# Side-chain swaps in a nanobody against a bacterial DUF5659 domain-containing protein

Target sequence: MAASSLETTDIFRGAFFMCMGGDLADIRFRTNGKQIATFSFTGEDLQKHDLAYRNGRALVNPLQFREALNHLRDILFERLRKQQSQRNEMRYDRKRKDKRHQAYSRY

Starting nanobody (VHH) binder: QVQLVESGGGLVQPGGSLRLSCAASRSILRFLTVGWYRQAPGKERESVASHTPGGSTEYADSVKGRFTISRDNAKNTVYLQMNSLKPEDTAVYYCTTYNSALGEESWGQGTQVTVSS

Computed backbone of the complex, before any changes:
């Protein structure tokens, strides 16, 4: 039986789920007040993996975990960029040219 | 975006085997659902096989028992082992990936498989 689902606002917990074969299905943002991302995962045995994580018994390959965390951050950044672009378009019906935001690659 | 390059296609007699490979440009392939599609001349593109990050696989009914999708995360590569090939398997085969959180997919350029006497 089936895929289970879990949500978390903790990106490190999310990276662990990805290492265990979880699929990042969506990211939702709270729209009022502080912007908080919620990561939604589907996969098999997520509750078992979560228990191991919360009890301090989770084991991961460090390189794999780093890659998962980087992947999650890349997706989060892309979703934030799309969200900001949609807000800017709604504010500037008769727009004006802003400086391009493309110089935002960090580092 | 993940760049995907297929290889391993060719001409094979009915009943023969081929192994298609799909190399990805980035090490994140293991976190994505991957798959193979095919398109025969004059037909619509159809799903052949898929493989989730958690290891679940699905196959088109027409290939079950003959085709096997697999991946090697260390090599950043996806495979399609095709056995007991039939003329109706003749098509261009495409490797694909899908990112559920972004709703984004990537496709390779395709590799031709021809099953003929």
């Amino acid at each position: 039986m089936a895929a289970s689902s879990l949500e978390t606002t903790d990106i490190f917990r999310g990276a662990f789920f990805m290492c265990m074969g979880g699929d990042l299905a969506d990211i939702r943002f709270r729209t009022n007040g502080k912007q908080i991302a919620t990561f939604s995962f589907t996969g098999e045995d997520l509750q078992k993996h979560d228990l191991a994580y919360r009890n301090g018994r989770a084991l991961v390959n460090p390189l794999q975990f780093r890659e998962a965390l980087n992947h999650l951050r890349d997706i989060l950044f892309e979703r934030l960029r799309k969200q900001q672009s949609q807000r800017n378009e709604m504010r500037y019906d008769r727009k004006r040219k802003d400086k391009r935001h493309q110089a935002y690659s960090r580092y | 975006q993940v760049q995907l390059v297929e290889s391993g296609g060719g001409l094979v007699q009915p009943g023969g085997s081929l192994r298609l490979s799909c190399a990805a440009s980035r090490s994140i392939l293991r976190f994505l659902t991957v798959g193979w599609y095919r398109q025969a001349p004059g037909k619509e593109r159809e799903s052949v096989a898929s493989h989730t990050p958690g290891g679940s696989t699905e196959y088109a009914d027409s290939v079950k028992g003959r085709f096997t999708i697999s991946r090697d995360n260390a090599k950043n590569t996806v495979y399609l082992q095709m056995n007991s090939l039939k003329p109706e398997d003749t098509a261009v085969y495409y490797c694909t990936t899908y990112n559920s959180a972004l709703g984004e997919e990537s496709w390779g350029q395709g590799t031709q498989v021809t099953v003929s006497s």

The site spans the target's helical M18, Q64, E67, A68, H71, I75, E78, R79 and K82, strand residues D23 to D26 and E44, and loop residues G21 and G22. Numbering is sequential along each chain, rather than by an antibody scheme. All structures and binding outcomes here are computed, not measured.

Every swap is in the binder, and each variant is built on and compared with the running best, initially the starting design.

## 1. L102→I

Q: Is the L102→I variant predicted to bind the target more strongly?

A: No, far more weakly. In CDR3, L102 rests against the target's I75, E78 and R79. With isoleucine, no reliable binding pose emerges. Both side chains are hydrophobic, so branching nearer the backbone may spoil the fit.

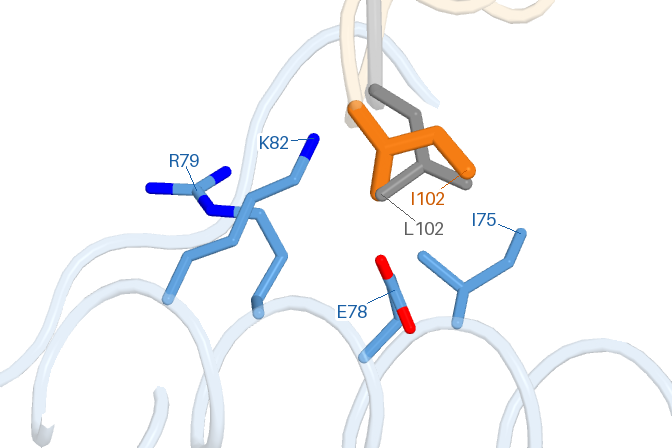
L102→I near target I75, E78, R79 and K82, with the old side chain gray, the new one orange and target residues blue. Each close-up shows one of several predicted models, with close polar atoms joined by dashes; the text counts only contacts that most of the models share.

## 2. F31→Y + L102→F + E104→Q

Q: Is predicted binding lower or higher after F31→Y + L102→F + E104→Q?

A: Much lower, with no trustworthy pose. CDR1's F31, which lies against target M18, E67, A68 and H71, acquires a hydroxyl. Position 102 grows bulkier. CDR3's E104, though close to the target's similarly charged E78, loses the charge behind its salt bridge to target K82. No single swap can be blamed.

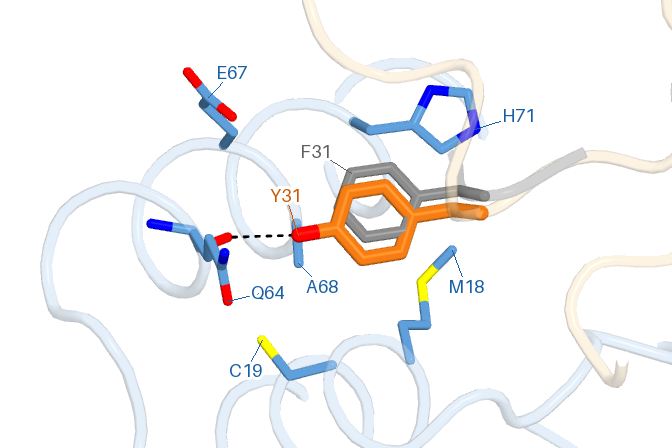
F31→Y among target M18, Q64, E67, A68 and H71.

## 3. F31→L

Q: Can the F31→L variant be expected to out-bind the running best?

A: No, it falls short. In an altered pose, leucine retains target M18, E67 and A68 and makes a backbone hydrogen bond to Q64, but loses H71. The aromatic ring probably fills this patch better.

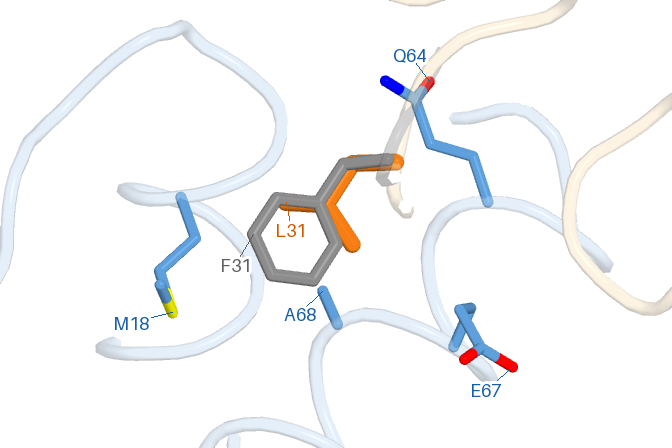
F31→L near target M18, Q64, E67 and A68, with the old binder laid onto the new pose.

## 4. S56→G

Q: How does the S56→G variant compare with the running best in predicted affinity?

A: It matches closely and is not kept. CDR2's S56 only grazes target E44, and glycine makes no lasting contact, so there seems little to lose at this stage.

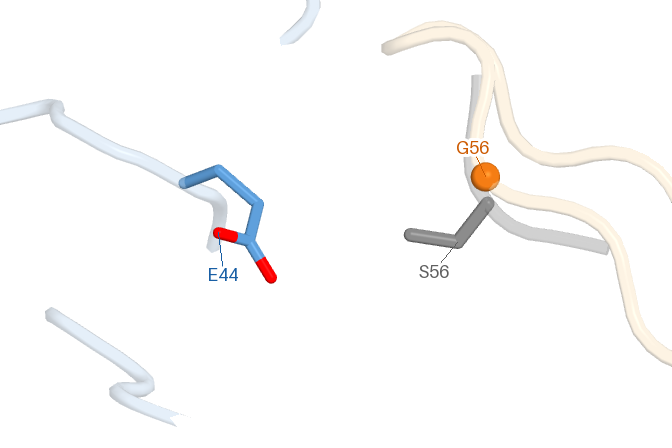
S56→G beside target E44.

## 5. S27→R

Q: Is the S27→R variant predicted to bind more strongly?

A: Yes, and it becomes the running best. CDR1's short S27 only brushes target E67, whereas arginine forms a salt bridge with it. Longer reach and complementary charge likely explain the gain.

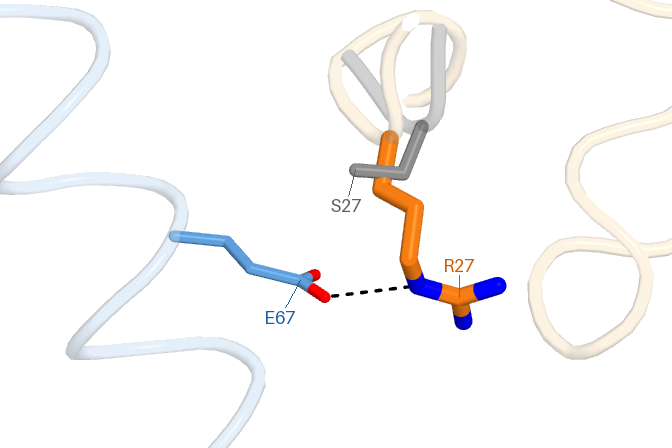
S27→R beside target E67.

## 6. N99→G

Q: Is modelled binding lower or higher after N99→G?

A: Far lower. CDR3's N99 touches target H71 and I75 only lightly, yet glycine leaves no dependable pose. Such faint contacts hardly explain the drop; added loop flexibility might.

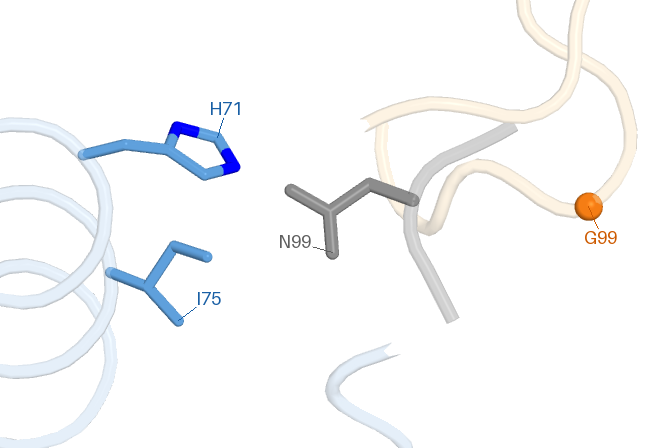
N99→G near target H71 and I75, with the variant laid onto the earlier design's pose.

## 7. R26→K + R30→Q + N99→E

Q: Can the R26→K + R30→Q + N99→E variant out-bind the running best in the predictions?

A: Yes, and all three swaps carry forward. In CDR1, R26's now marginal contact with target D74 fades with lysine. Where R30 leans on target Q64, glutamine hydrogen-bonds to Q64 and E67. E99 hydrogen-bonds to target H71 and settles against I75, while the binder's F31 gains contact with target Q64. The new polar pairings plausibly help, but this variant cannot apportion credit.

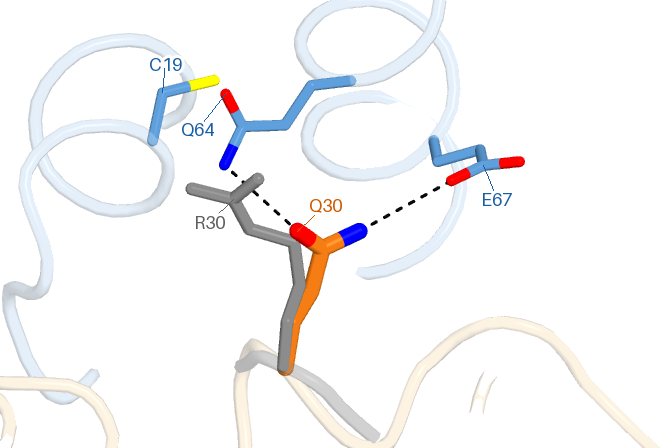
R30→Q near target C19, Q64 and E67.

## 8. Q30→R + E99→N + A101→G

Q: Where does the Q30→R + E99→N + A101→G variant stand in predicted affinity?

A: Far below the running best. R30 keeps a hydrogen bond to target Q64 but not E67, and N99 keeps target I75 but loses the H71 bond. CDR3's A101 nestles against target L24, pairs with it backbone to backbone, and bonds through its own backbone to target R79; glycine retains only the R79 bond. The binder's S100 also trades target D23 for the L24 backbone. Any of these changes could contribute.

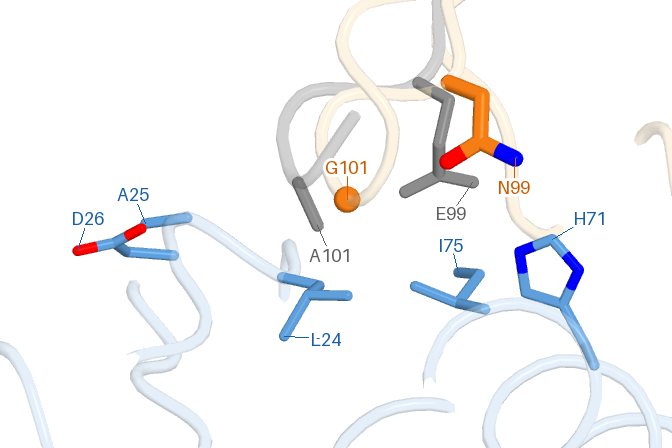
A101→G and E99→N near target L24, A25, D26, H71 and I75.

## 9. F31→M

Q: Is the F31→M variant predicted to bind more strongly?

A: No, much more weakly. Methionine preserves contact with target M18, E67, A68 and H71 but misses Q64, and the binder's Q30 loses its bond to target E67. A flexible chain seems a poor substitute for a flat, rigid ring.

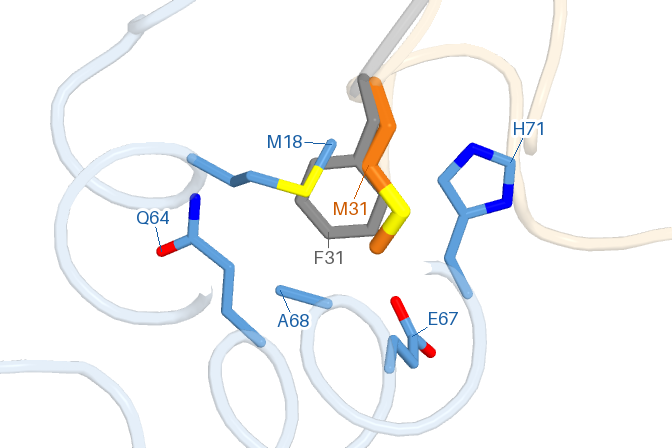
F31→M among target M18, Q64, E67, A68 and H71.

## 10. L29→F

Q: Is computed binding lower or higher after L29→F?

A: Higher, making this the running best. Neither residue at this CDR1 position holds a contact with the target, although the binder's S56 gains a hydrogen bond to target E44. The benefit may be indirect, perhaps through loop shape; direct contacts do not explain it.

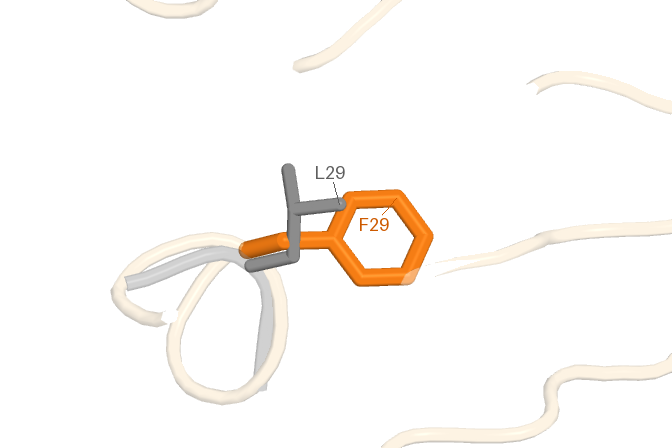
L29→F, with no target residue close enough to be drawn.

## 11. A101→K

Q: Can the A101→K variant be expected to out-bind the running best?

A: No, it falls far short. Lysine touches target L24 and I75 and bonds to the L24 backbone, but alanine's backbone pairing and its bond to target R79 disappear. The pose moves, and despite some new contacts, the binder's R27 and Q30 lose their polar links to target E67. A long, charged side chain probably cannot fit without displacing the binder.

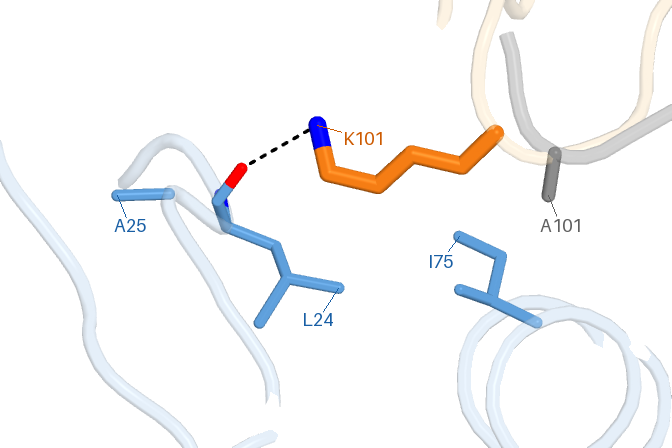
A101→K near target L24, A25 and I75, with the old binder laid onto the new pose.

## 12. R27→H

Q: How does the R27→H variant compare with the running best in predicted affinity?

A: It falls short. Histidine still lies against target E67, as arginine does, but forms no salt bridge, presumably because it is shorter and mostly uncharged.

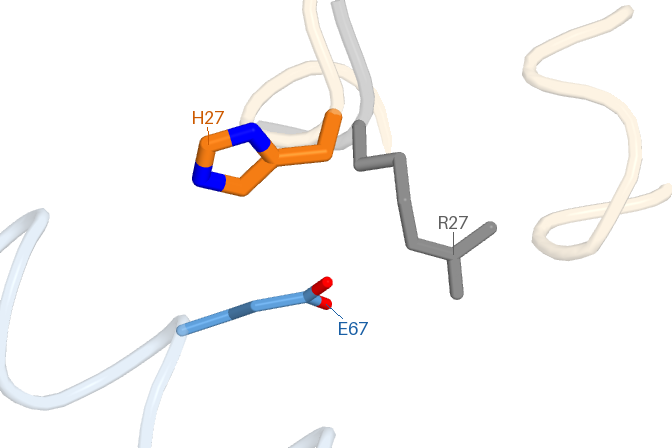
R27→H beside target E67.

## 13. E99→D

Q: Is the E99→D variant predicted to bind more strongly?

A: No, more weakly. Aspartate keeps the charge but only skims target H71 and I75, losing glutamate's hydrogen bond and close packing. The binder's S56 also releases target E44. Being one carbon shorter seems to matter, which suggests glutamate's reach contributed to variant 7.

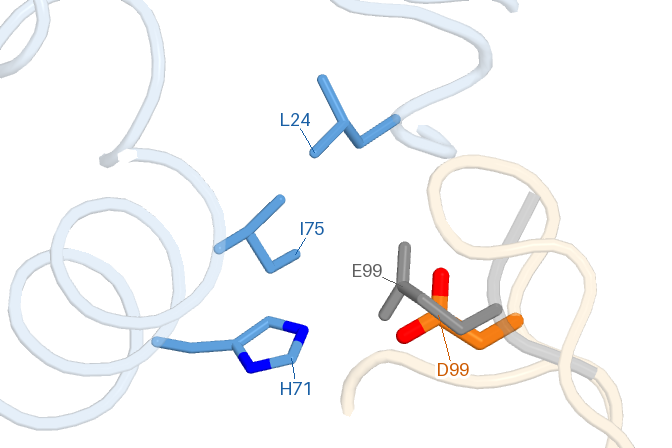
E99→D near target L24, H71 and I75.

## 14. G54→I

Q: Is predicted binding lower or higher after G54→I?

A: Much lower. CDR2's G54 forms a hydrogen bond with target G21, backbone to backbone. Isoleucine replaces this with packing against target G21 and E44. Meanwhile, the binder's P53, S56 and F31 lose target G21, E44 and H71, respectively. Bulk probably prevents the backbones from approaching closely.

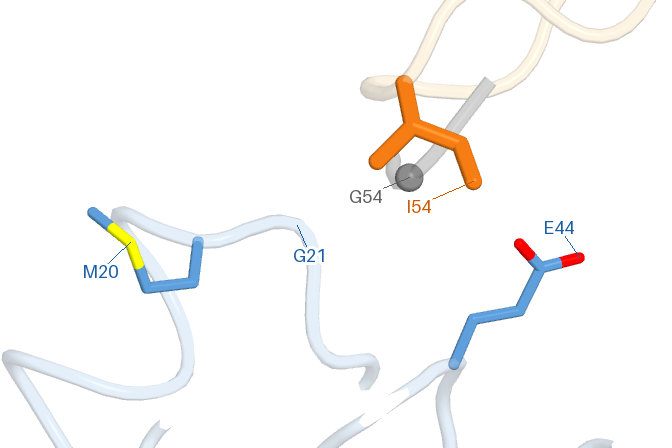
G54→I near target M20, G21 and E44.

## 15. R27→L

Q: Can the R27→L variant out-bind the running best in the predictions?

A: No, it trails by a wide margin. Leucine touches target E67 without a salt bridge, and the binder's S56 loses its bond to target E44. Together with serine and histidine, this suggests that contact alone is insufficient here and positive charge matters.

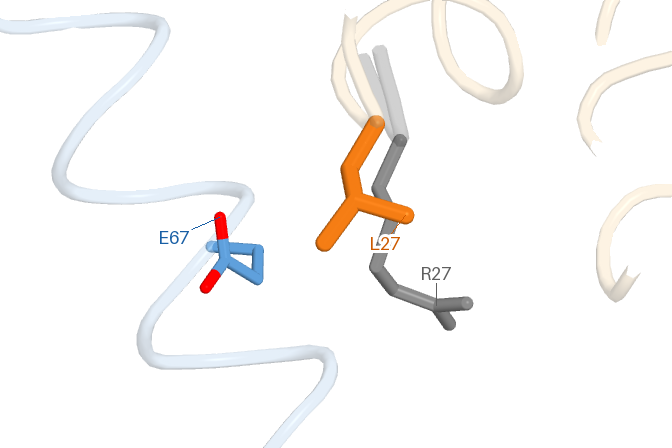
R27→L beside target E67.

## 16. S100→G

Q: Where does the S100→G variant stand in predicted affinity?

A: Below the running best. CDR3's S100 hydrogen-bonds to target D23 and sits against A25, while glycine only brushes target L24 and A25. The neighboring binder residue A101 loses its backbone pairing with target L24, so serine may also hold the loop against this strand.

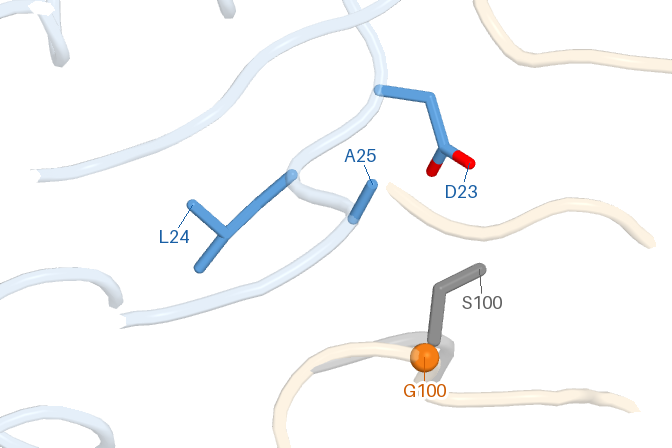
S100→G near target D23, L24 and A25.

## 17. F31→W

Q: Is the F31→W variant predicted to bind more strongly?

A: No, far more weakly. Tryptophan keeps target M18, E67, A68 and H71 but loses Q64. Nearby, the binder's R27 and I28 stop packing against target E67 and H71, respectively, and Q30 loses its bond to target Q64. The larger ring system seems to disturb CDR1, so aromaticity alone is not enough.

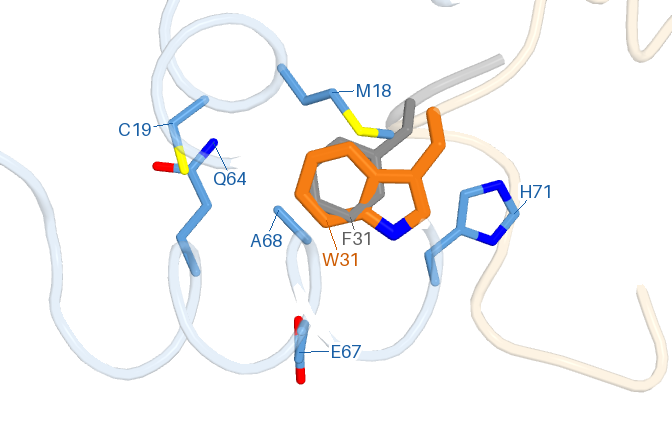
F31→W among target M18, Q64, E67, A68 and H71.

## 18. G54→L

Q: Is modelled binding lower or higher after G54→L?

A: Far lower. Leucine presses against target M20 and G21, but glycine's backbone bond vanishes and the pose moves. The binder's Q30, P53 and S56 lose links to target Q64, G21 and E44, respectively. With isoleucine faring similarly, bulk looks more important than where the side chain branches.

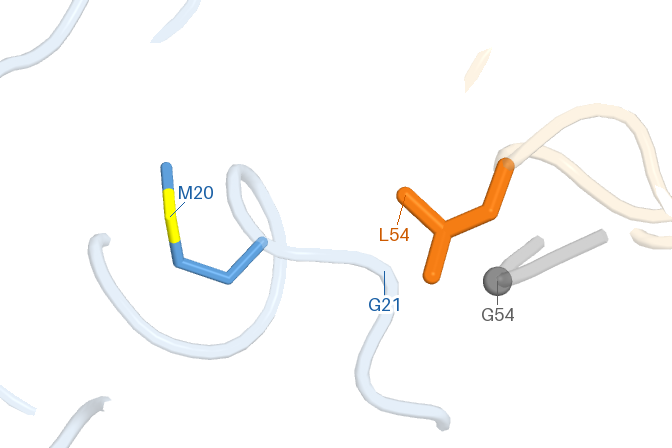
G54→L near target M20 and G21.

## 19. I28→V

Q: Can the I28→V variant be expected to out-bind the running best?

A: No, it essentially ties and is not kept. At this CDR1 position, valine rests against target H71 just as isoleucine does, so the extra carbon appears dispensable.

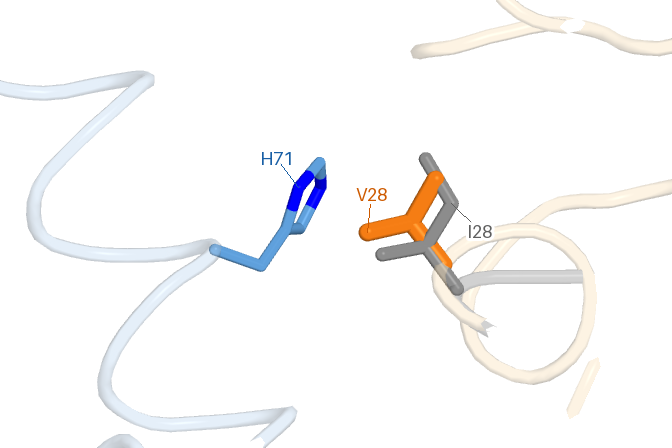
I28→V beside target H71.

## The best design

Variant 10 is best overall, carrying R26→K + S27→R + L29→F + R30→Q + N99→E. It is predicted to bind far better than the start, with moderate confidence in the modelled interface.

Final sequence: QVQLVESGGGLVQPGGSLRLSCAASKRIFQFLTVGWYRQAPGKERESVASHTPGGSTEYADSVKGRFTISRDNAKNTVYLQMNSLKPEDTAVYYCTTYESALGEESWGQGTQVTVSS

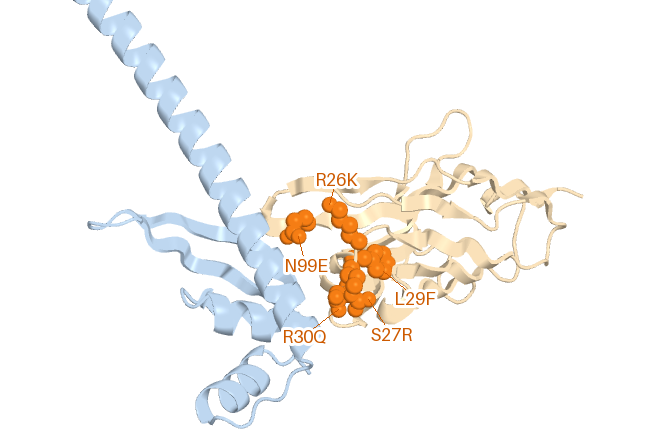
The whole final complex, with the target pale blue, the binder pale orange and side chains that differ from the start as orange spheres.

## What this target wants

In CDR1, the predictions favor phenylalanine at binder position 31, against target M18, Q64, E67, A68 and H71, and positively charged arginine at 27 for target E67. Isoleucine or valine serves at 28. Phenylalanine at 29 appears to help indirectly, while glutamine at 30 bonds to target Q64 and E67 but is never tested alone.

In CDR2, they favor glycine at 54, backbone to backbone with target G21. In CDR3, they favor glutamate at 99 reaching target H71, serine at 100 for target D23, small alanine at 101 beside target L24, and leucine at 102 against target I75, E78 and R79. The binder's E104 bridges to target K82, though its contribution is not isolated.

The predictions argue against bulk at binder positions 54 and 101, glycine at 99 or 100, shortening 99, losing the charge at 27, and even similarly hydrophobic replacements at 31 and 102.